The target is Protein yippee-like, from jawed vertebrates (Gnathostomata).

Target sequence, possibly one domain of the protein: MVKVTKSKTFQAYLPNCHRTYSCVHCRAHLANHDELISKSFQGSQGRAYLFNSVVNVGCGPAEERVLLTGLHAVADIYCENCKTTLGWKYEHAFESSQKYKEGKFIIELAHMVKDNGWE

Starting design, an 82-residue minibinder: QSRRERALEVMEQIVQLRREPVGREEAQERSRELRRRLDAIEEEAERAGDEEGEEFLDLMRSYSGEKDPEEALRRIAALLRQ

In silico complex, binder last:
């Protein structure tokens, strides 16, 4: 099919409204890049990103864990669609310097792909 | 004993502390002590201009919250052999 409209010449200017990260296994949307807080995390599978919010993500029970940065309550998280493990959620931080992580989500890069809007 | 080896020993003790059935206040106190030991090693590395030691410590600190801390330890220990 041949498109003979000015919309083809405007495709480079159409907004890709959100750069998204999706589950590597099932492609469910997990997070927008605009919600990214930090790229300076590591999990057992490599680099991990801290997000302010996520979607299509389920949480396991919170457990208290001693981390190098102090005691935290964390919950493992998984893709709600396919149940693959994604990372963890910081439920509570017991050290004042770590409070910025509370309610935030870590997803390991090994579990996600850049899906939309990245050009 | 190198700075990186001493830092790895602190990490090992943090992993062991995670497995101990201690109360919240004790866990906080012991984890603060271990963190102070890491901070002291980092200050020593800074004074000595040990850039590799500082990079190793930064990498160690970025490991947190992971479900399998034994795997994180294995990855960190492998870096000592490079």
């Amino acid at each position: 099919m041949v498109k003979v409209t000015k919309s083809k010449t405007f495709q480079a200017y159409l907004p890709n409204c959100h750069r998204t990260y999706s589950c590597v296994h099932c492609r469910a949307h997990l997070a927008n890049h605009d919600e990214l807080i930090s790229k300076s995390f590591q999990g057992s599978q490599g680099r991990a990103y801290l997000f302010n919010s996520v979607v299509n993500v389920g949480c396991g029970p919170a457990e208290e864990r001693v981390l190098l940065t102090g005691l935290h309550a964390v919950a493992d998280i998984y893709c709600e669609n396919c149940k693959t493990t994604l990372g963890w959620k910081y439920e509570h931080a017991f050290e004042s310097s770590q409070k910025y992580k509370e309610g935030k989500f870590i997803i390991e890069l090994a579990h996600m792909v850049k899906d939309n809007g990245w050009e | 004993q190198s700075r990186r080896e001493r830092a790895l020993e602190v990490m090992e003790q943090i992993v062991q502390l995670r497995r101990e059935p201690v109360g919240r206040e004790e866990a906080q106190e012991r984890s603060r002590e271990l963190r102070r030991r890491l901070d002291a090693i980092e200050e020593e590395a800074e004074r000595a201009g040990d850039e590799e030691g500082e990079e190793f410590l930064d990498l160690m600190r970025s490991y947190s919250g992971e479900k399998d801390p034994e795997e994180a330890l294995r990855r960190i220990a492998a870096l000592l052999r490079q």

All structures and outcomes here are computed predictions, and none has been confirmed by experiment.

The first candidate, Ser31→Lys, ranks lower than the starting design. The binder's Ser31, in helix 2, only grazes the target's Val66, Gly70 and Leu71. With lysine the complex cannot be modelled confidently, perhaps because a long, charged side chain has too little room there.

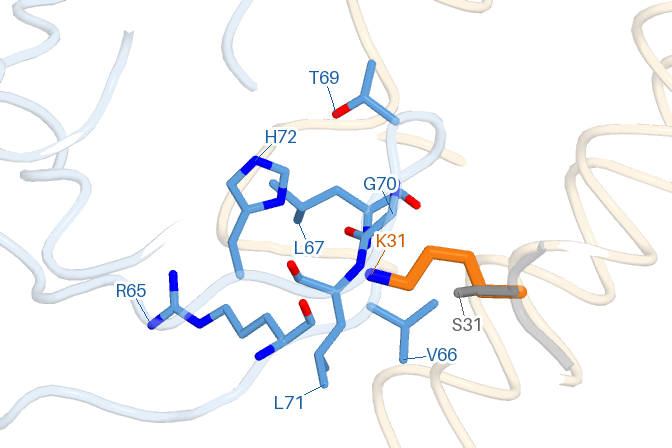
Ser31→Lys laid onto the earlier pose near target Val66, Gly70 and Leu71, with the old side chain gray, the new one orange and target residues blue. These views use one predicted model apiece and draw its polar contacts as dashes; the description keeps to bonds found in a majority of the models.

Ser31→Asn + Leu59→Gln weakens predicted binding. It puts a larger polar group at position 31 and replaces a helix 3 leucine that rests against the target's Gln42. No reliable pose emerges, and either substitution could be responsible.

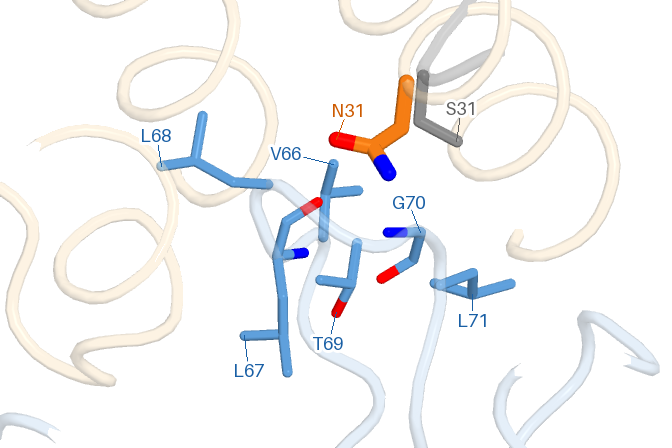
Ser31→Asn laid onto the earlier pose, beside target Val66, Gly70 and Leu71.

With Arg18→Asn, predicted affinity is much higher, and this candidate becomes the incumbent. The helix 1 arginine lay against the target's Arg65 and Val66, bringing like charges together. Asparagine keeps the Val66 contact and hydrogen-bonds to that residue's backbone, so the gain plausibly comes from trading repulsion for a polar anchor on a target strand. The binder's Ile14 also picks up target Leu67, and its Arg35 and Leu38 reach Leu68, although its Ser62 loses contact with Phe41 and a backbone hydrogen bond to Gln42.

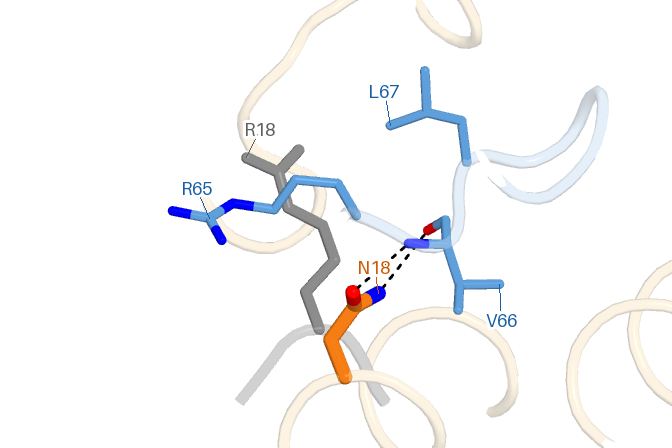
Arg18→Asn with target Arg65, Val66 and Leu67.

Arg32→Glu ranks lower than the incumbent. In helix 2, Arg32 forms a salt bridge with the target's Glu95. Glutamate turns that attraction into a meeting of negative charges, the likely cause of the drop.

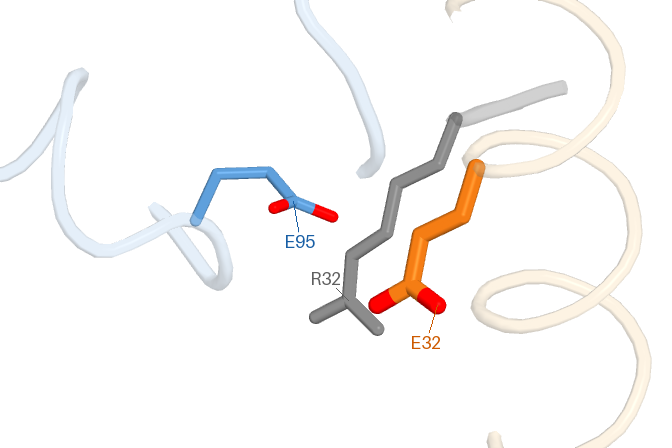
Arg32→Glu with target Glu95.

Gln28→Val leaves predicted binding about the same and is not kept. Either side chain at this helix 2 position leans on the target's Leu71, suggesting that the contact does not need glutamine's amide.

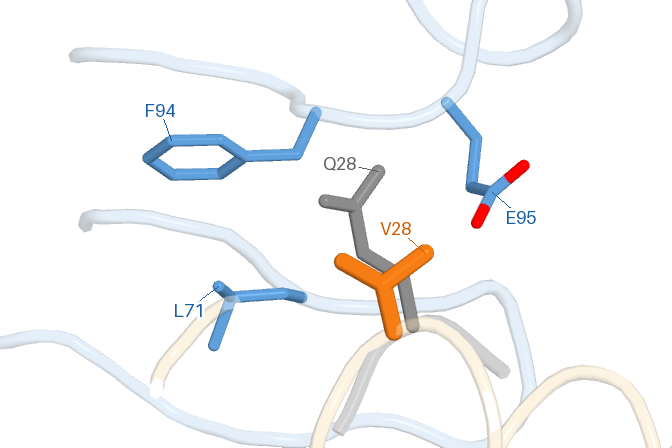
Gln28→Val with target Leu71, Phe94 and Glu95.

For Ser31→Ala, predicted affinity is essentially unchanged, so serine stays. Alanine settles against the target's Gly70, while the binder's Arg35 and Leu38 lose some packing on the Leu68–Thr69 loop. Small size seems to matter more at position 31 than the hydroxyl does.

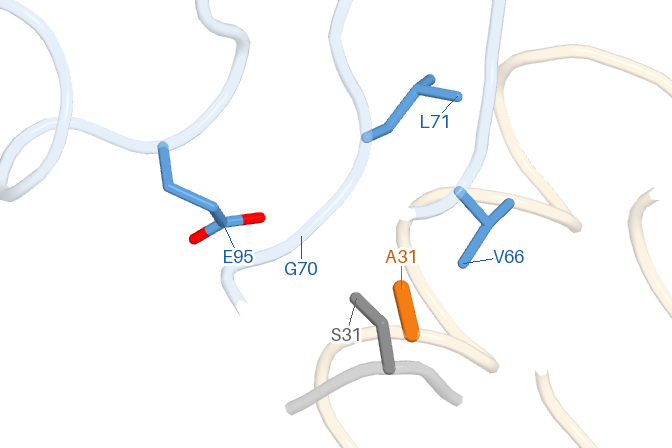
Ser31→Ala among target Val66, Gly70, Leu71 and Glu95.

Leu17→Gly makes predicted binding much weaker. This helix 1 leucine covers the target's Val66, and without it the binder has no dependable placement. Glycine removes a hydrophobic contact and may also destabilize the helix.

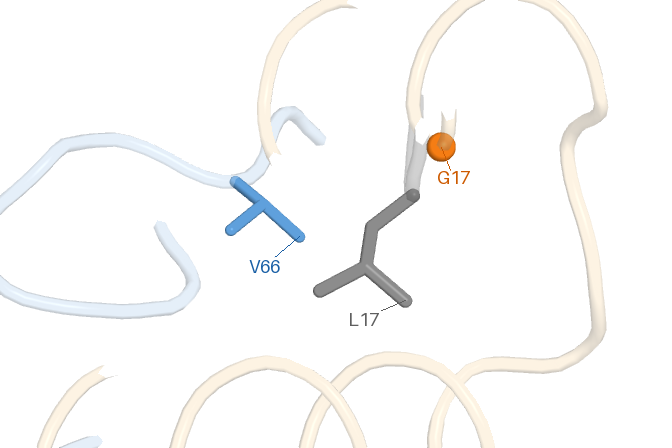
Leu17→Gly with target Val66.

The candidate Arg35→Tyr + Glu66→Tyr ranks lower. In helix 2, Tyr35 still touches the target's Leu68 and Thr69 but lacks arginine's hydrogen bond to the Thr69 backbone and its salt bridge with Glu95. In the binder's loop, Tyr66 extends a contact with target Gly43 to Ser44 and Trp88, while packing on Leu67 and Leu68 thins elsewhere. The lost polar bonds may outweigh the aromatic gain, but the two effects cannot be separated.

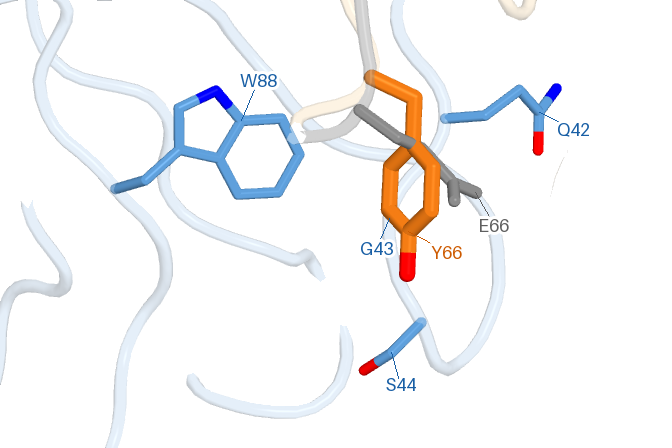
Glu66→Tyr with target Gly43, Ser44 and Trp88.

Predicted affinity is far lower with Arg24→Gly. The helix 2 arginine pairs with the target's Glu64 and lies against Leu71 and Phe94. Glycine offers neither the charge nor the long side chain, which probably explains why the pose becomes uncertain.

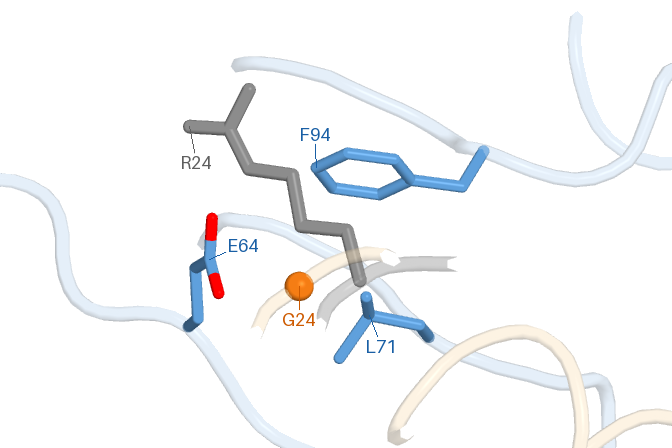
Arg24→Gly with target Glu64, Leu71 and Phe94.

Glu66→Arg gives weaker predicted binding. Arginine keeps the contact with the target's Gly43 and adds a hydrogen bond to its backbone. However, the binder's neighbouring Lys67 loses a backbone hydrogen bond with target Arg65, and its Leu38 leaves Leu68. The new bond may come at the expense of the surrounding fit.

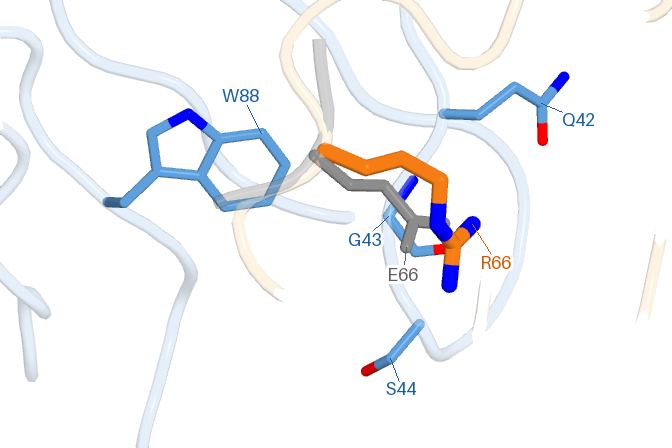
Glu66→Arg with target Gln42, Gly43, Ser44 and Trp88.

Ser64→Asn + Glu66→Phe ranks level with the incumbent and is not adopted. Asn64, at the end of helix 3, keeps serine's contact with the target's Leu68 and adds packing and a backbone hydrogen bond with Thr69. Phe66 spreads over target Gly43, Ser44 and Trp88, while the binder's Leu38 loses Leu68. The extra contacts bring no net benefit.

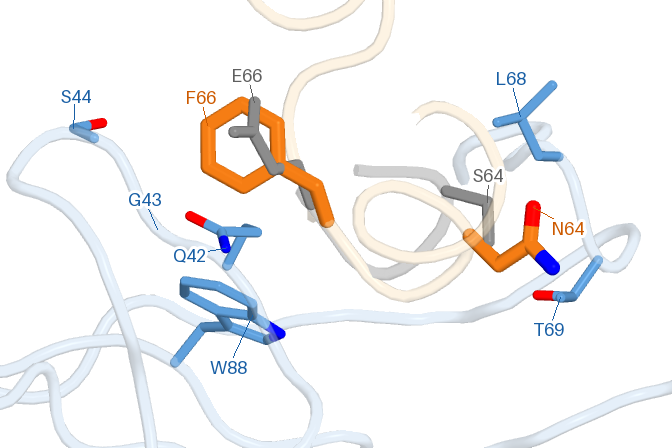
Ser64→Asn + Glu66→Phe with target Gly43, Ser44, Leu68, Thr69 and Trp88.

With Tyr63→His + Pro69→Lys, predicted binding is much weaker. Histidine in helix 3 preserves the contact with the target's Gln42, but lysine in helix 4 scarcely reaches target Leu67, where proline sat snugly. The binder's Arg24 and Arg35 also lose packing on Leu71, Leu68 and Thr69. Proline may help set the local geometry, though neither substitution is tested alone.

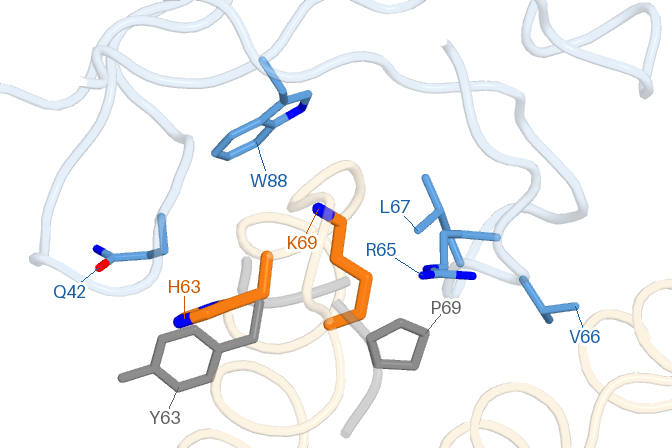
Tyr63→His + Pro69→Lys with target Gln42, Arg65 and Leu67.

Ser31→Arg ranks far lower. As with lysine, no trustworthy pose is found. Since alanine is tolerated, the simplest inference is that the space beside the target's Val66, Gly70 and Leu71 suits only small residues.

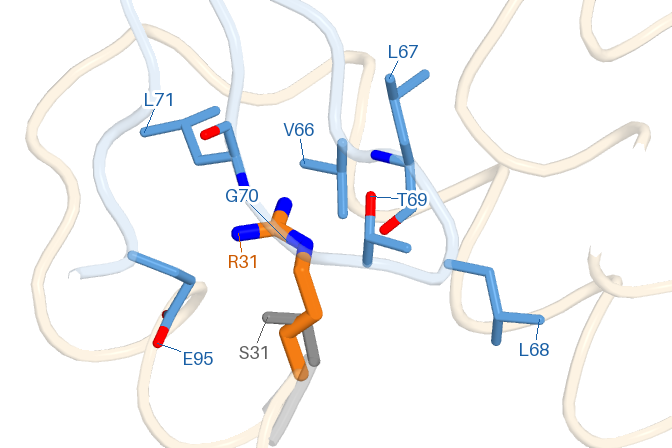
Ser31→Arg laid onto the earlier pose, beside target Val66, Gly70, Leu71 and Glu95.

Asn18→Gln + Tyr63→Asp lowers predicted affinity sharply. Glutamine lengthens the side chain that hydrogen-bonds to the target's Val66 backbone, and aspartate replaces the ring against target Gln42 with a short, charged group. The complex is too uncertain to show which change does the damage.

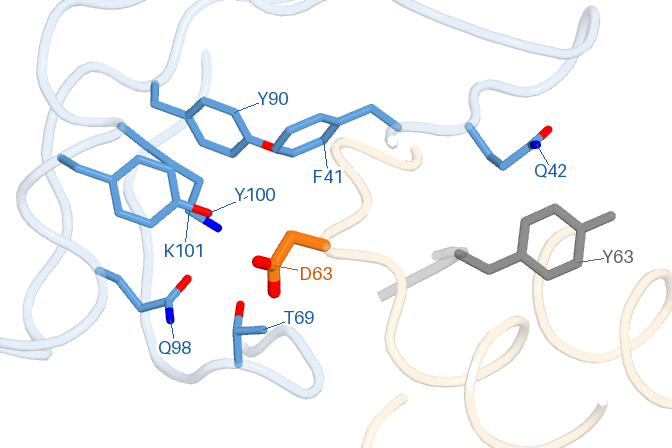
Tyr63→Asp laid onto the earlier pose, near target Phe41, Gln42, Tyr90 and Lys101.

Asn18→Val also makes predicted binding much weaker, with no convincing pose. Valine is close to asparagine in size and lacks arginine's charge, but its side chain cannot hydrogen-bond to the target's Val66 backbone. This suggests that asparagine contributes more than relief from repulsion.

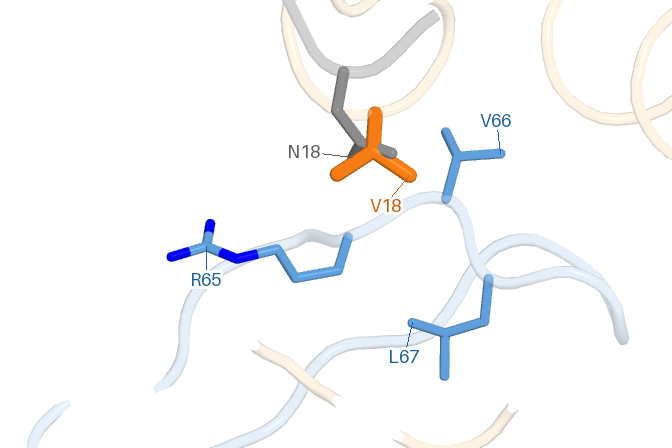
Asn18→Val laid onto the earlier pose, with target Arg65, Val66 and Leu67.

Glu66→Asn strengthens predicted binding and becomes the new incumbent. Where glutamate simply rested on the target's Gly43, asparagine hydrogen-bonds to the backbone of Gln42, and the binder's Ser62 regains its own backbone bond to that residue. A short, neutral amide appears to fit this target loop better than the charged or aromatic side chains tried.

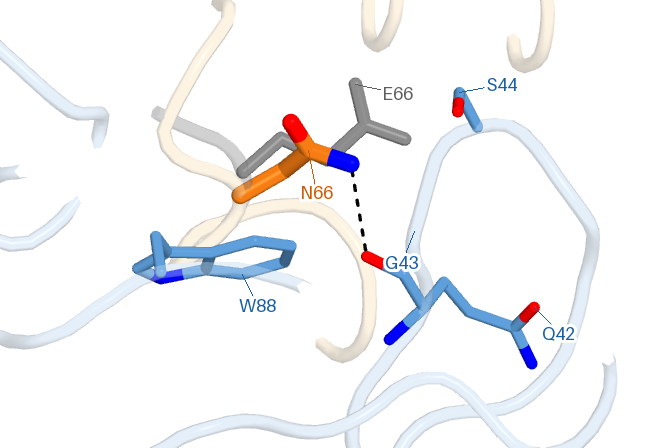
Glu66→Asn with target Gln42, Gly43, Ser44 and Trp88.

Arg3→Lys + Gly53→Asp ranks higher and is carried forward. Neither position, in helices 1 and 3 respectively, touches the target consistently before or after. Elsewhere, the binder's Ser31 closes on target Val66 and its Lys67 nears the like-charged Arg65, while Ile14, Arg24 and Arg35 each shed some packing. These contacts do not explain the gain; replacing a helical glycine might steady the fold.

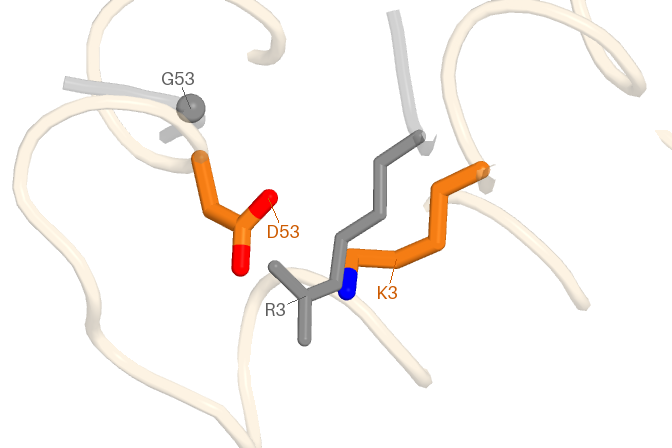
Arg3→Lys + Gly53→Asp, with no target residue close enough to be drawn.

The best design overall carries Arg3→Lys + Arg18→Asn + Gly53→Asp + Glu66→Asn. It ranks far higher than the starting design, and its interface is predicted with confidence.

Final sequence: QSKRERALEVMEQIVQLNREPVGREEAQERSRELRRRLDAIEEEAERAGDEEDEEFLDLMRSYSGNKDPEEALRRIAALLRQ

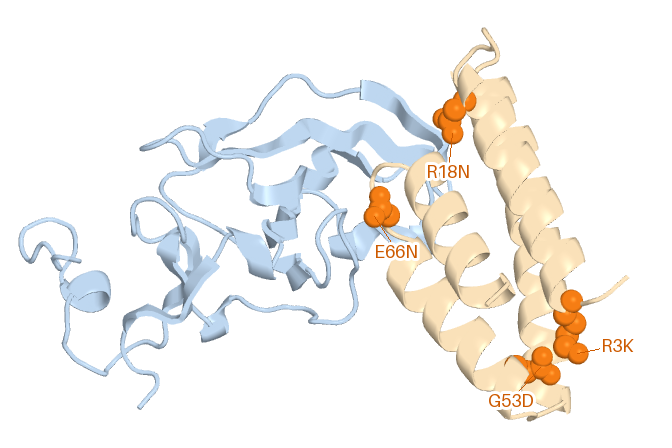
The final complex, with the target pale blue, the binder pale orange and side chains that differ from the start as orange spheres.

Against this target, the predictions favor hydrophobic cover for its Val66, Leu67 and Leu68, supplied by the binder's Met11, Ile14, Leu17, Pro69 and Ala72. They also favor short amides that reach exposed backbone: Asn18 for the target's Val66 and Asn66 for its Gln42, where the binder's Ser62 and Tyr63 add a backbone bond and packing. Positive side chains suit the target's acidic residues, with Arg24 facing Glu64 and Arg32 facing Glu95. The modelled interface also pairs binder Lys67 with target Asp76 and has binder Arg35 bonding to the backbone of the Leu68–Thr69 loop. Binder position 31 does best with serine or alanine, while position 28 accepts glutamine or valine.

The predictions argue against long side chains at binder position 31, glycine at 17 or 24, arginine or valine at 18, glutamate at 32 and arginine at 66. Aromatic residues at 66 add contacts with no predicted advantage in the pairs tried. Replacing the binder's Arg35, Leu59, Tyr63 or Pro69 calls for caution, although the evidence there comes only from paired substitutions.